# Mutations in a nanobody directed at a Desulfobulbus alkaliphilus response regulator

The target was a response regulator from Desulfobulbus alkaliphilus, or possibly one domain of it: MRILLVDDEEELVSAMAERLTLRGLSVDWARTAEQALEMVQYRDYEVAVVDIKMPKVSGLELKKRLEAIRPSLRFIFMSGHKSANVLADTQGELSDSNYYLLKPLDINHLLYKINELTSGSGR

The starting nanobody, numbered sequentially along its chain, was: QVQLVESGGGLVQTGDSLRLSCAASGRTFSIGSMGWFRQAPGKERELVAAISVEDGRTYYADFAKGRFTISRDNAKNMLYLRMSSLKPEDTAVYYCAASRQLVVSRFASLYQYWGQGTQVTVSS

In silico complex, binder last:
């Protein structure tokens, strides 16, 4: 299982990547939208876990750009308490196939959602 | 906790070839990809070539295509850069770099481990 993490907070994203790797996942991370857009051209990822609020390019905008390159890529969004209000404002755009998790992330919840997305067990 | 040591730099003439080597030691099992970067005076550090430990996929900068070859000896934890048809524009400090990530990338900020660099000077 190939996972891409996108978050400008390097310490948090690198620690999360290590914990997911110990659980048998293959994880890369990007700190900017530009890095993420390059990385998907050189490696196929099944799930991207994206911070919704990032400098310059929001996670929602990044999702649109990544889907243009990799239409089958699935998304989980990370949001802080302040970002939860932005999520409420965009609920119609994100209701169909996306998941949200609040920061600070519980790694077990993240792993559970990744497995849920990739096992195709939706109703 | 990965250490990288470059060797093989020096002064050469236009048209010459040179092989750079990089020895990795320490927690080398955590390396997912490696690369060579270069920095000329007054310029930003730029990727020359990168290679993935996972599948040997490579990435070359445009100026390196057809002239430079990156390779890795997995058993010895050695990274190589064979440079041929060298030009004065190739004059720079060359750095070995390693990332915990499996994807190859041109972005230096995605590499956590760096050597101290080896000077390559190409004279007319």
């Amino acid at each position: 299982m190939r996972i891409l993490l996108v978050d400008d907070e390097e310490e948090l994203v690198s620690a999360m990547a290590e914990r997911l790797t110990l659980r048998g996942l293959s994880v890369d991370w990007a700190r900017t939208a530009e890095q993420a857009l390059e990385m998907v051209q050189y490696r196929d990822y099944e799930v991207a876990v994206v911070d919704i609020k990032m400098p310059k390019v929001s996670g929602l905008e990044l999702k649109k750009r990544l889907e243009a390159i990799r239409p089958s890529l699935r998304f989980i969004f990370m949001s802080g308490h302040k970002s939860a209000n932005v999520l409420a404002d965009t609920q119609g755009e994100l209701s169909d196939s996306n998941y949200y998790l609040l920061k600070p992330l519980d790694i077990n919840h993240l792993l559970y959602k990744i497995n849920e997305l990739t096992s195709g067990s939706g109703r | 906790q990965v250490q990288l040591v470059e060797s093989g730099g020096g002064l050469v003439q236009t048209g010459d070839s040179l092989r750079l080597s990089c020895a990795a030691s320490g927690r080398t099992f955590s390396i997912g990809s490696m690369g060579w970067f270069r920095q000329a005076p007054g310029k930003e550090r730029e990727l020359v070539a990168a290679i993935s430990v996972e599948d040997g996929r490579t990435y070359y900068a445009d100026f390196a295509k057809g002239r430079f070859t990156i390779s890795r000896d997995n058993a010895k934890n050695m990274l190589y850069l064979r440079m041929s048809s060298l030009k004065p524009e190739d004059t720079a400090v060359y750095y070995c770099a390693a990332s915990r990530q499996l994807v190859v990338s041109r972005f230096a900020s995605l590499y956590q481990y760096w050597g101290q660099g080896t000077q390559v000077t190409v004279s007319s």

All structures and outcomes described here were computed predictions of the interface, and none was measured in a laboratory.

(1) The first round introduced Glu54Gln into CDR2 of the starting design, which served as the template. The variant was predicted to bind much worse. Glu54 had formed a salt bridge with the target's Arg43, whereas the mutant could not be placed reliably on the target. Glutamine has nearly the same shape as glutamate, so the missing negative charge was the likely cause.

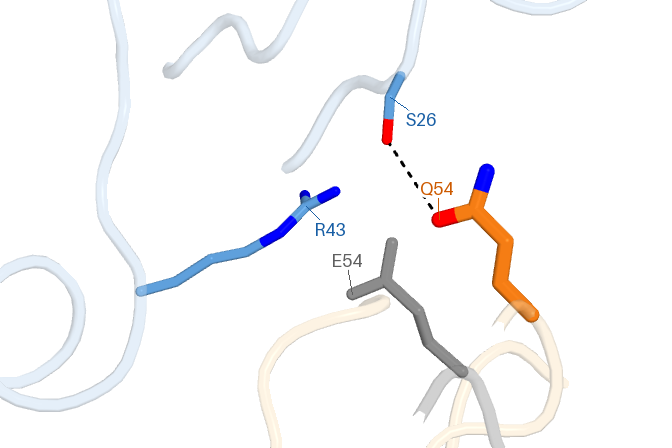
Glu54Gln beside the target's Ser26 and Arg43, with the old side chain in gray, the new one in orange and target residues in blue. Dashes in these pictures mark polar contacts in a single prediction; a bond that most other predictions lack is treated as absent in the text.

(2) Val103Ser, Ser105Arg and Leu110Phe were combined in CDR3, and the modelled interface deteriorated sharply. In the template, Val103 lay against the target's Asp28, Met39, Tyr42 and Arg43, with its backbone hydrogen-bonded to Asp28. Ser105 hydrogen-bonded to the target's Glu38, and Leu110 rested on its Gln35. No dependable binding mode emerged, and the damage could not be assigned to any one mutation.

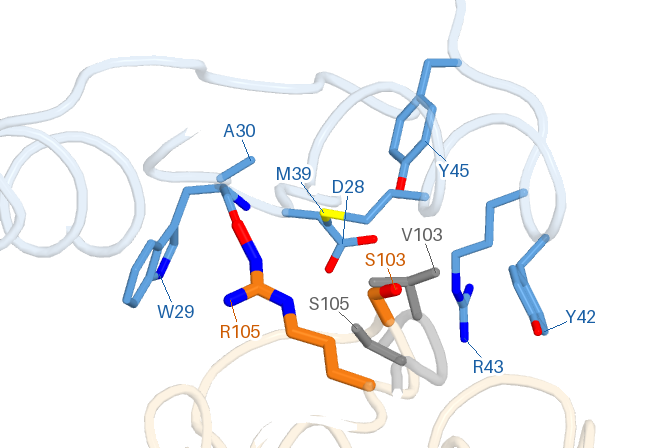
Val103Ser and Ser105Arg, with target residues including Asp28, Met39, Tyr42 and Arg43.

(3) A variant carrying Tyr59Met, Val104Leu and Ser105Arg was predicted to bind far worse. Tyr59 in CDR2 and Val104 in CDR3 had both leaned on the target's Tyr42, and the variant's position was too uncertain to show new contacts. Ser105Arg, shared with the previous round, was a suspect, although the altered packing around Tyr42 could also have mattered.

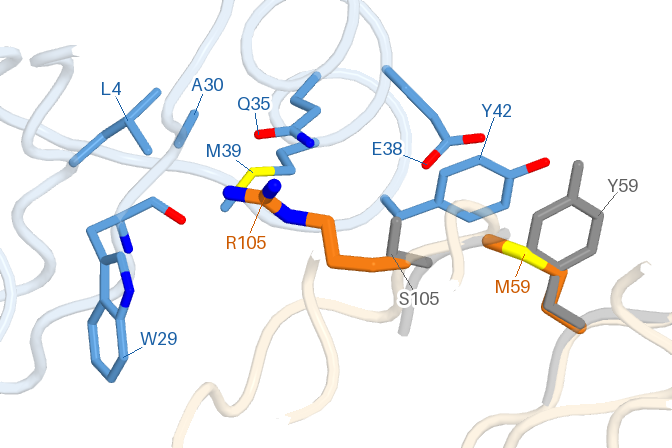
Ser105Arg and Tyr59Met superimposed on the template's pose, near the target's Glu38, Met39 and Tyr42.

(4) With Val104Asp alone, the modelled interface deteriorated severely, and no convincing complex was found. Valine had offered a nonpolar surface to the ring of the target's Tyr42. A carboxylate there would probably have to shed water without gaining a compensating partner.

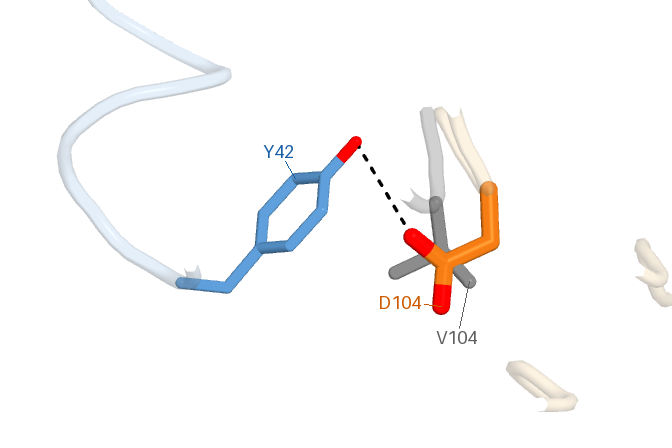
Val104Asp next to the target's Tyr42.

(5) Val103Leu, Arg106Asn and Ser109Tyr, all in CDR3, gave a design predicted to bind much worse. Arg106 had made salt bridges with the target's Glu34 and Glu38, and Ser109 had hydrogen-bonded to its Arg31 and Gln35. The variant had no trustworthy orientation. Lost charge at 106 or added bulk at 103 or 109 could each have contributed.

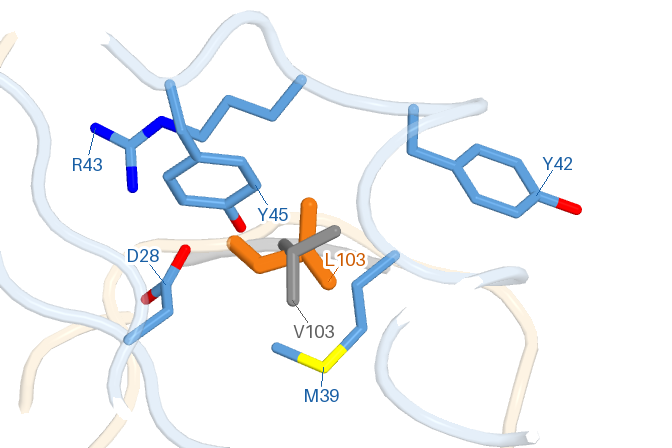
Val103Leu among the target's Asp28, Met39, Tyr42, Arg43 and Tyr45.

(6) Phe107Tyr in CDR3 left the modelled interface about as good as before, and the template was retained. Phenylalanine had covered the target's helical residues Glu34, Gln35 and Glu38, while tyrosine lay against Glu38 and Tyr42. The binder's Leu102 also gained contact with the target's Ser26. A large aromatic ring seemed to serve in either arrangement.

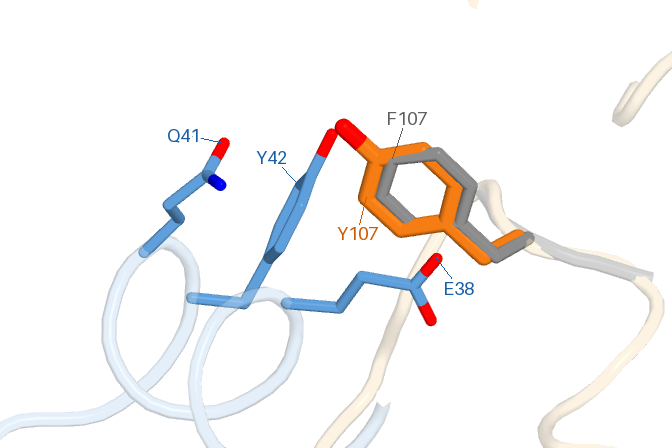
Phe107Tyr with the target's Glu38, Gln41 and Tyr42, the old binder superimposed on the new pose.

(7) Gln101Phe, also in CDR3, was predicted to bind about as well as the template and was not kept. Glutamine had touched Asp28 and Trp29 on a target strand and hydrogen-bonded to the Trp29 backbone. Phenylalanine lost that bond and settled against Trp29 and Met39, while the binder's Leu102 and Phe107 reached the target's Ser26 and Gln41, respectively. The new packing may have offset the lost bond.

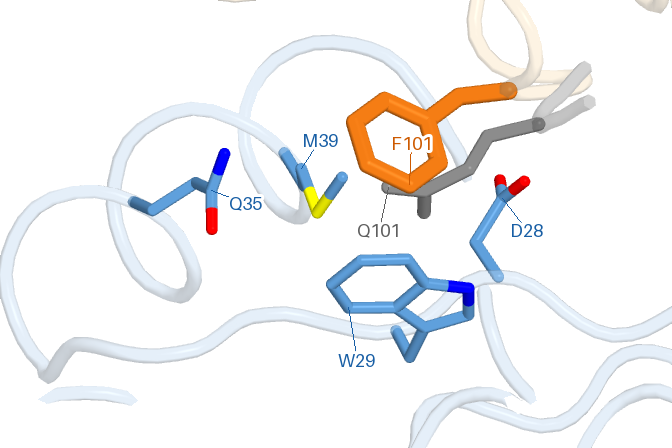
Gln101Phe with the target's Asp28, Trp29, Gln35 and Met39.

(8) Together, Arg57Gly, Tyr59Phe and Ser109Gly made little difference to predicted binding, so the template stood. In CDR2, Gly57 gave up arginine's hydrogen bond to the backbone of the target's Tyr42, while Phe59 still rested on that residue. Gly109 lost serine's hydrogen bonds and only grazed the target's Gln35, and the binder's Leu102 again met the target's Ser26. The lost bonds appeared dispensable in this combination.

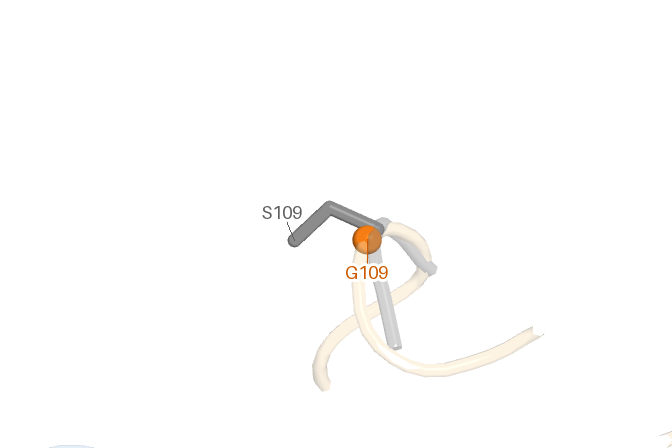
Ser109Gly, with the old binder superimposed on the new pose and no target residue near enough to draw.

(9) Tyr59Ile, Val103Asn and Gln112Leu were introduced together, and the modelled interface improved. Ile59 preserved the contact with the target's Tyr42, which the binder's Arg57 now also lay against. Asn103 gave up valine's contacts with the target's Asp28 and Tyr42 but stayed against Met39 and Arg43, and it hydrogen-bonded to Tyr45 and the Met39 backbone. Gln112 in CDR3 had only brushed the target's Trp29, and Leu112 made no lasting contact; the binder's Arg100 also lost its packing on Trp29. Asparagine's ability to satisfy nearby polar groups was a plausible source of the gain, though no mutation was isolated. All three were carried into the new template.

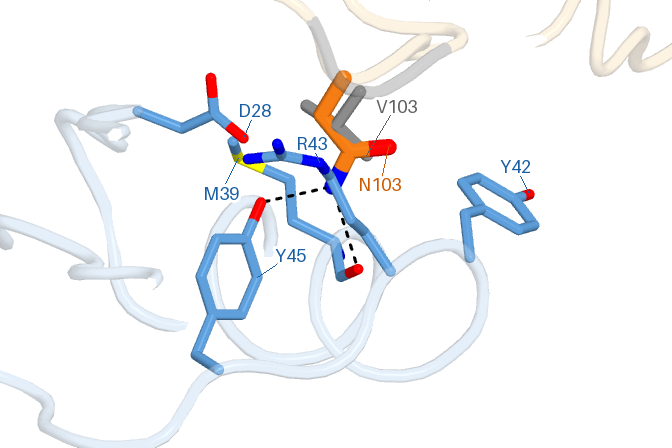
Val103Asn among the target's Asp28, Met39, Tyr42, Arg43 and Tyr45.

(10) Adding Ser109Asn produced a design that was predicted to bind better, and it became the template. Both the outgoing serine and the asparagine hydrogen-bonded to the target's Gln35, so the contacts did not explain the gain. The longer amide may simply have met its partner at a better angle.

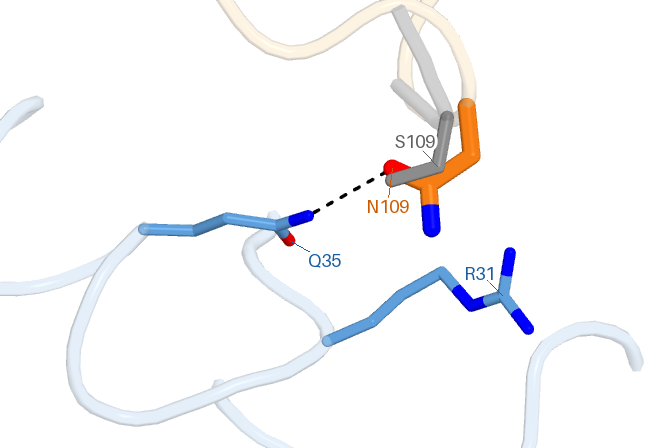
Ser109Asn near the target's Arg31 and Gln35.

(11) The modelled interface deteriorated greatly with Arg106Gly. In this template, Arg106 lay along the target's Glu38 and hydrogen-bonded to it through the binder's backbone. Glycine kept the bond but lost the packing, and the binder's Leu110 lost contact with the target's Arg31. Removing the side chain may have loosened the loop as well as taking a positive charge from beside an acidic surface.

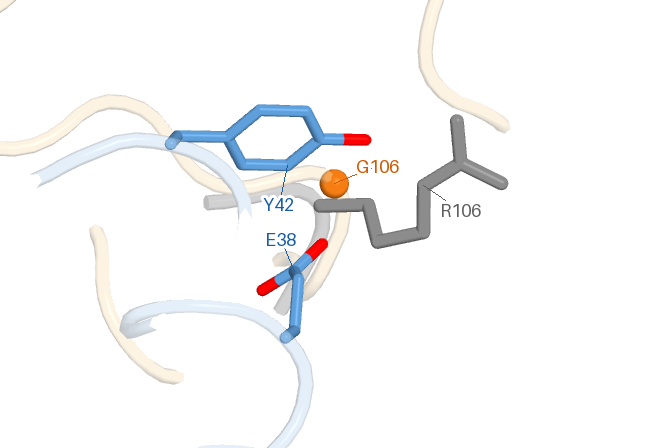
Arg106Gly with the target's Glu38 and Tyr42.

(12) The combination of Ile59Val, Gln101Leu and Asn109Ser was predicted to bind far worse and had no reliable placement. It shortened a side chain resting on the target's Tyr42, removed the amide that bonded to the backbone of its Trp29, and reversed the favorable mutation of round 10. Their separate effects could not be resolved.

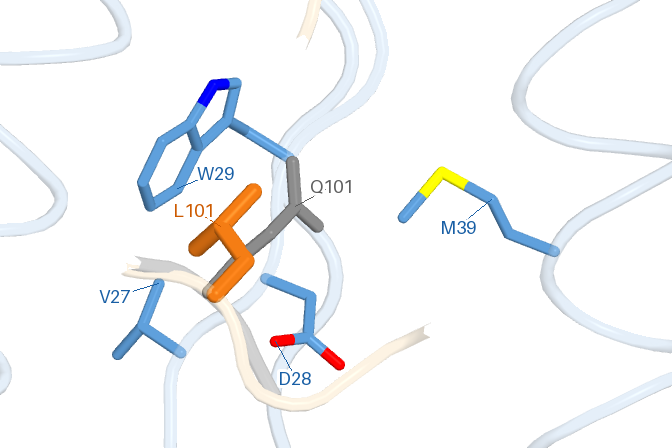
Gln101Leu superimposed on the template's pose, with the target's Val27, Asp28, Trp29 and Met39.

(13) After Phe107His, the modelled interface deteriorated markedly. Histidine still touched the target's Glu34 and Gln35 but no longer reached Glu38. Since the tyrosine tolerated in round 6 had kept that contact, the smaller, more polar ring probably covered too little of the helix.

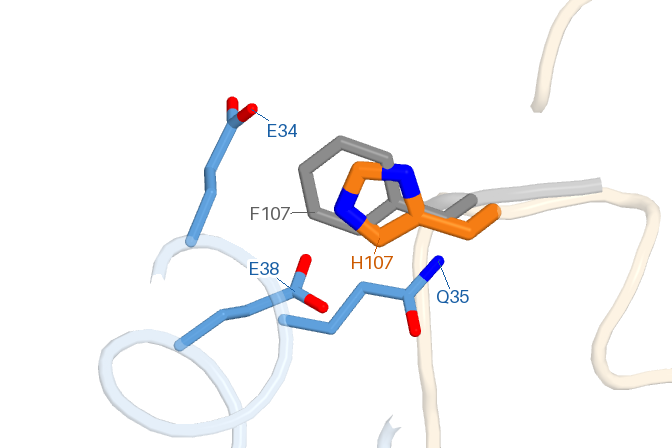
Phe107His against the target's Glu34, Gln35 and Glu38.

(14) The single mutation Gln101Tyr was predicted to make binding much worse. Glutamine's fit against the target's Asp28 and Trp29 gave way to no credible complex. Phenylalanine had been tolerated here in the starting design, so aromatic bulk alone was an insufficient explanation. Either the hydroxyl fitted poorly or the newer template left less room for adjustment.

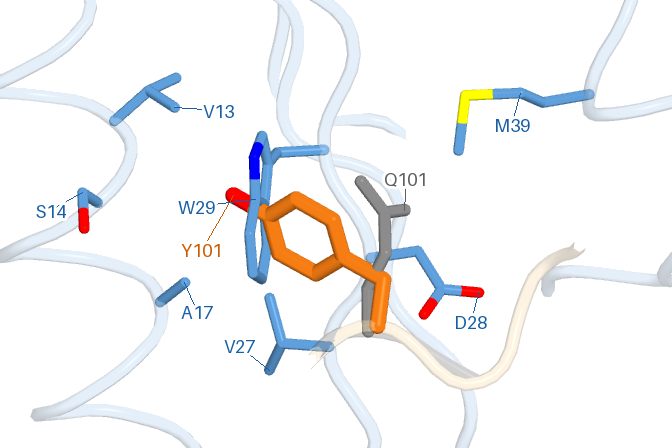
Gln101Tyr superimposed on the template's pose, with target residues including Ser14, Ala17, Asp28 and Trp29.

(15) Arg57Ser, Gln101Phe and Phe107Leu jointly caused the modelled interface to deteriorate steeply. The original side chains had engaged the target's Tyr42, Trp29 and Glu38, respectively, and the variant's placement was uncertain. Losing Arg57 and introducing Phe101 had each been tolerated in the starting design. That cast suspicion on the loss of the ring at 107, but the changed template and combined mutations prevented a firm conclusion.

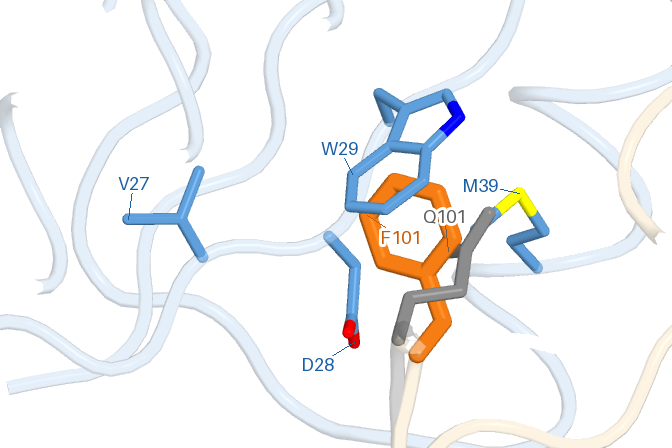
Gln101Phe superimposed on the template's pose, with the target's Val27, Asp28, Trp29 and Met39.

(16) On its own, Ser105Arg was predicted to bind far worse. Serine had hydrogen-bonded to the target's Glu38, and the mutant found no dependable binding mode. Although arginine might seem a natural partner for glutamate, it was probably too long for this site, which may also help explain rounds 2 and 3.

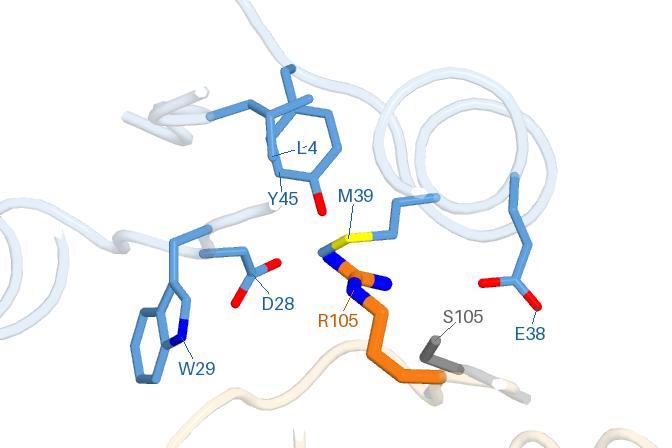
Ser105Arg superimposed on the template's pose, with target residues including Trp29, Glu38 and Met39.

The best design overall was the template from round 10, carrying Tyr59Ile, Val103Asn, Ser109Asn and Gln112Leu. It was predicted to bind far better than the starting nanobody, although its modelled interface was only moderately certain.

Its sequence was: QVQLVESGGGLVQTGDSLRLSCAASGRTFSIGSMGWFRQAPGKERELVAAISVEDGRTIYADFAKGRFTISRDNAKNMLYLRMSSLKPEDTAVYYCAASRQLNVSRFANLYLYWGQGTQVTVSS

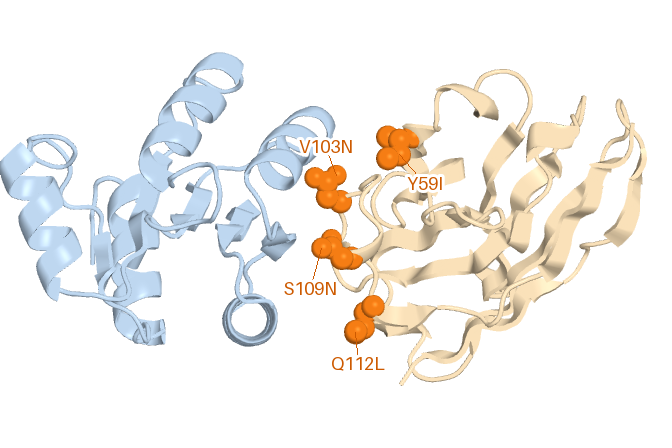
The final complex, with the target in pale blue, the binder in pale orange and the side chains that differ from the start as orange spheres.

The predictions favored a binder whose CDR3 spanned the target's strand at Asp28 and Trp29 and its helix from Glu34 to Tyr42, supported by CDR2. An acidic residue at binder position 54 suited the target's Arg43, while nonpolar side chains at 59 and 104 suited its Tyr42. Along the strand, the binder's Gln101 and the backbone of Leu102 supplied hydrogen bonds. Around the target's Glu38, the preferred binder residues were a small hydrogen-bonding serine at 105, arginine at 106 and a large aromatic ring at 107. Asparagine was favored at 109, facing the target's Gln35, and, as part of a combined change, at 103, facing its Met39 and Tyr45. The predictions argued against neutralizing position 54, placing tyrosine at 101, aspartate at 104 or arginine at 105, stripping the side chain from 106, or shrinking the ring at 107 to histidine.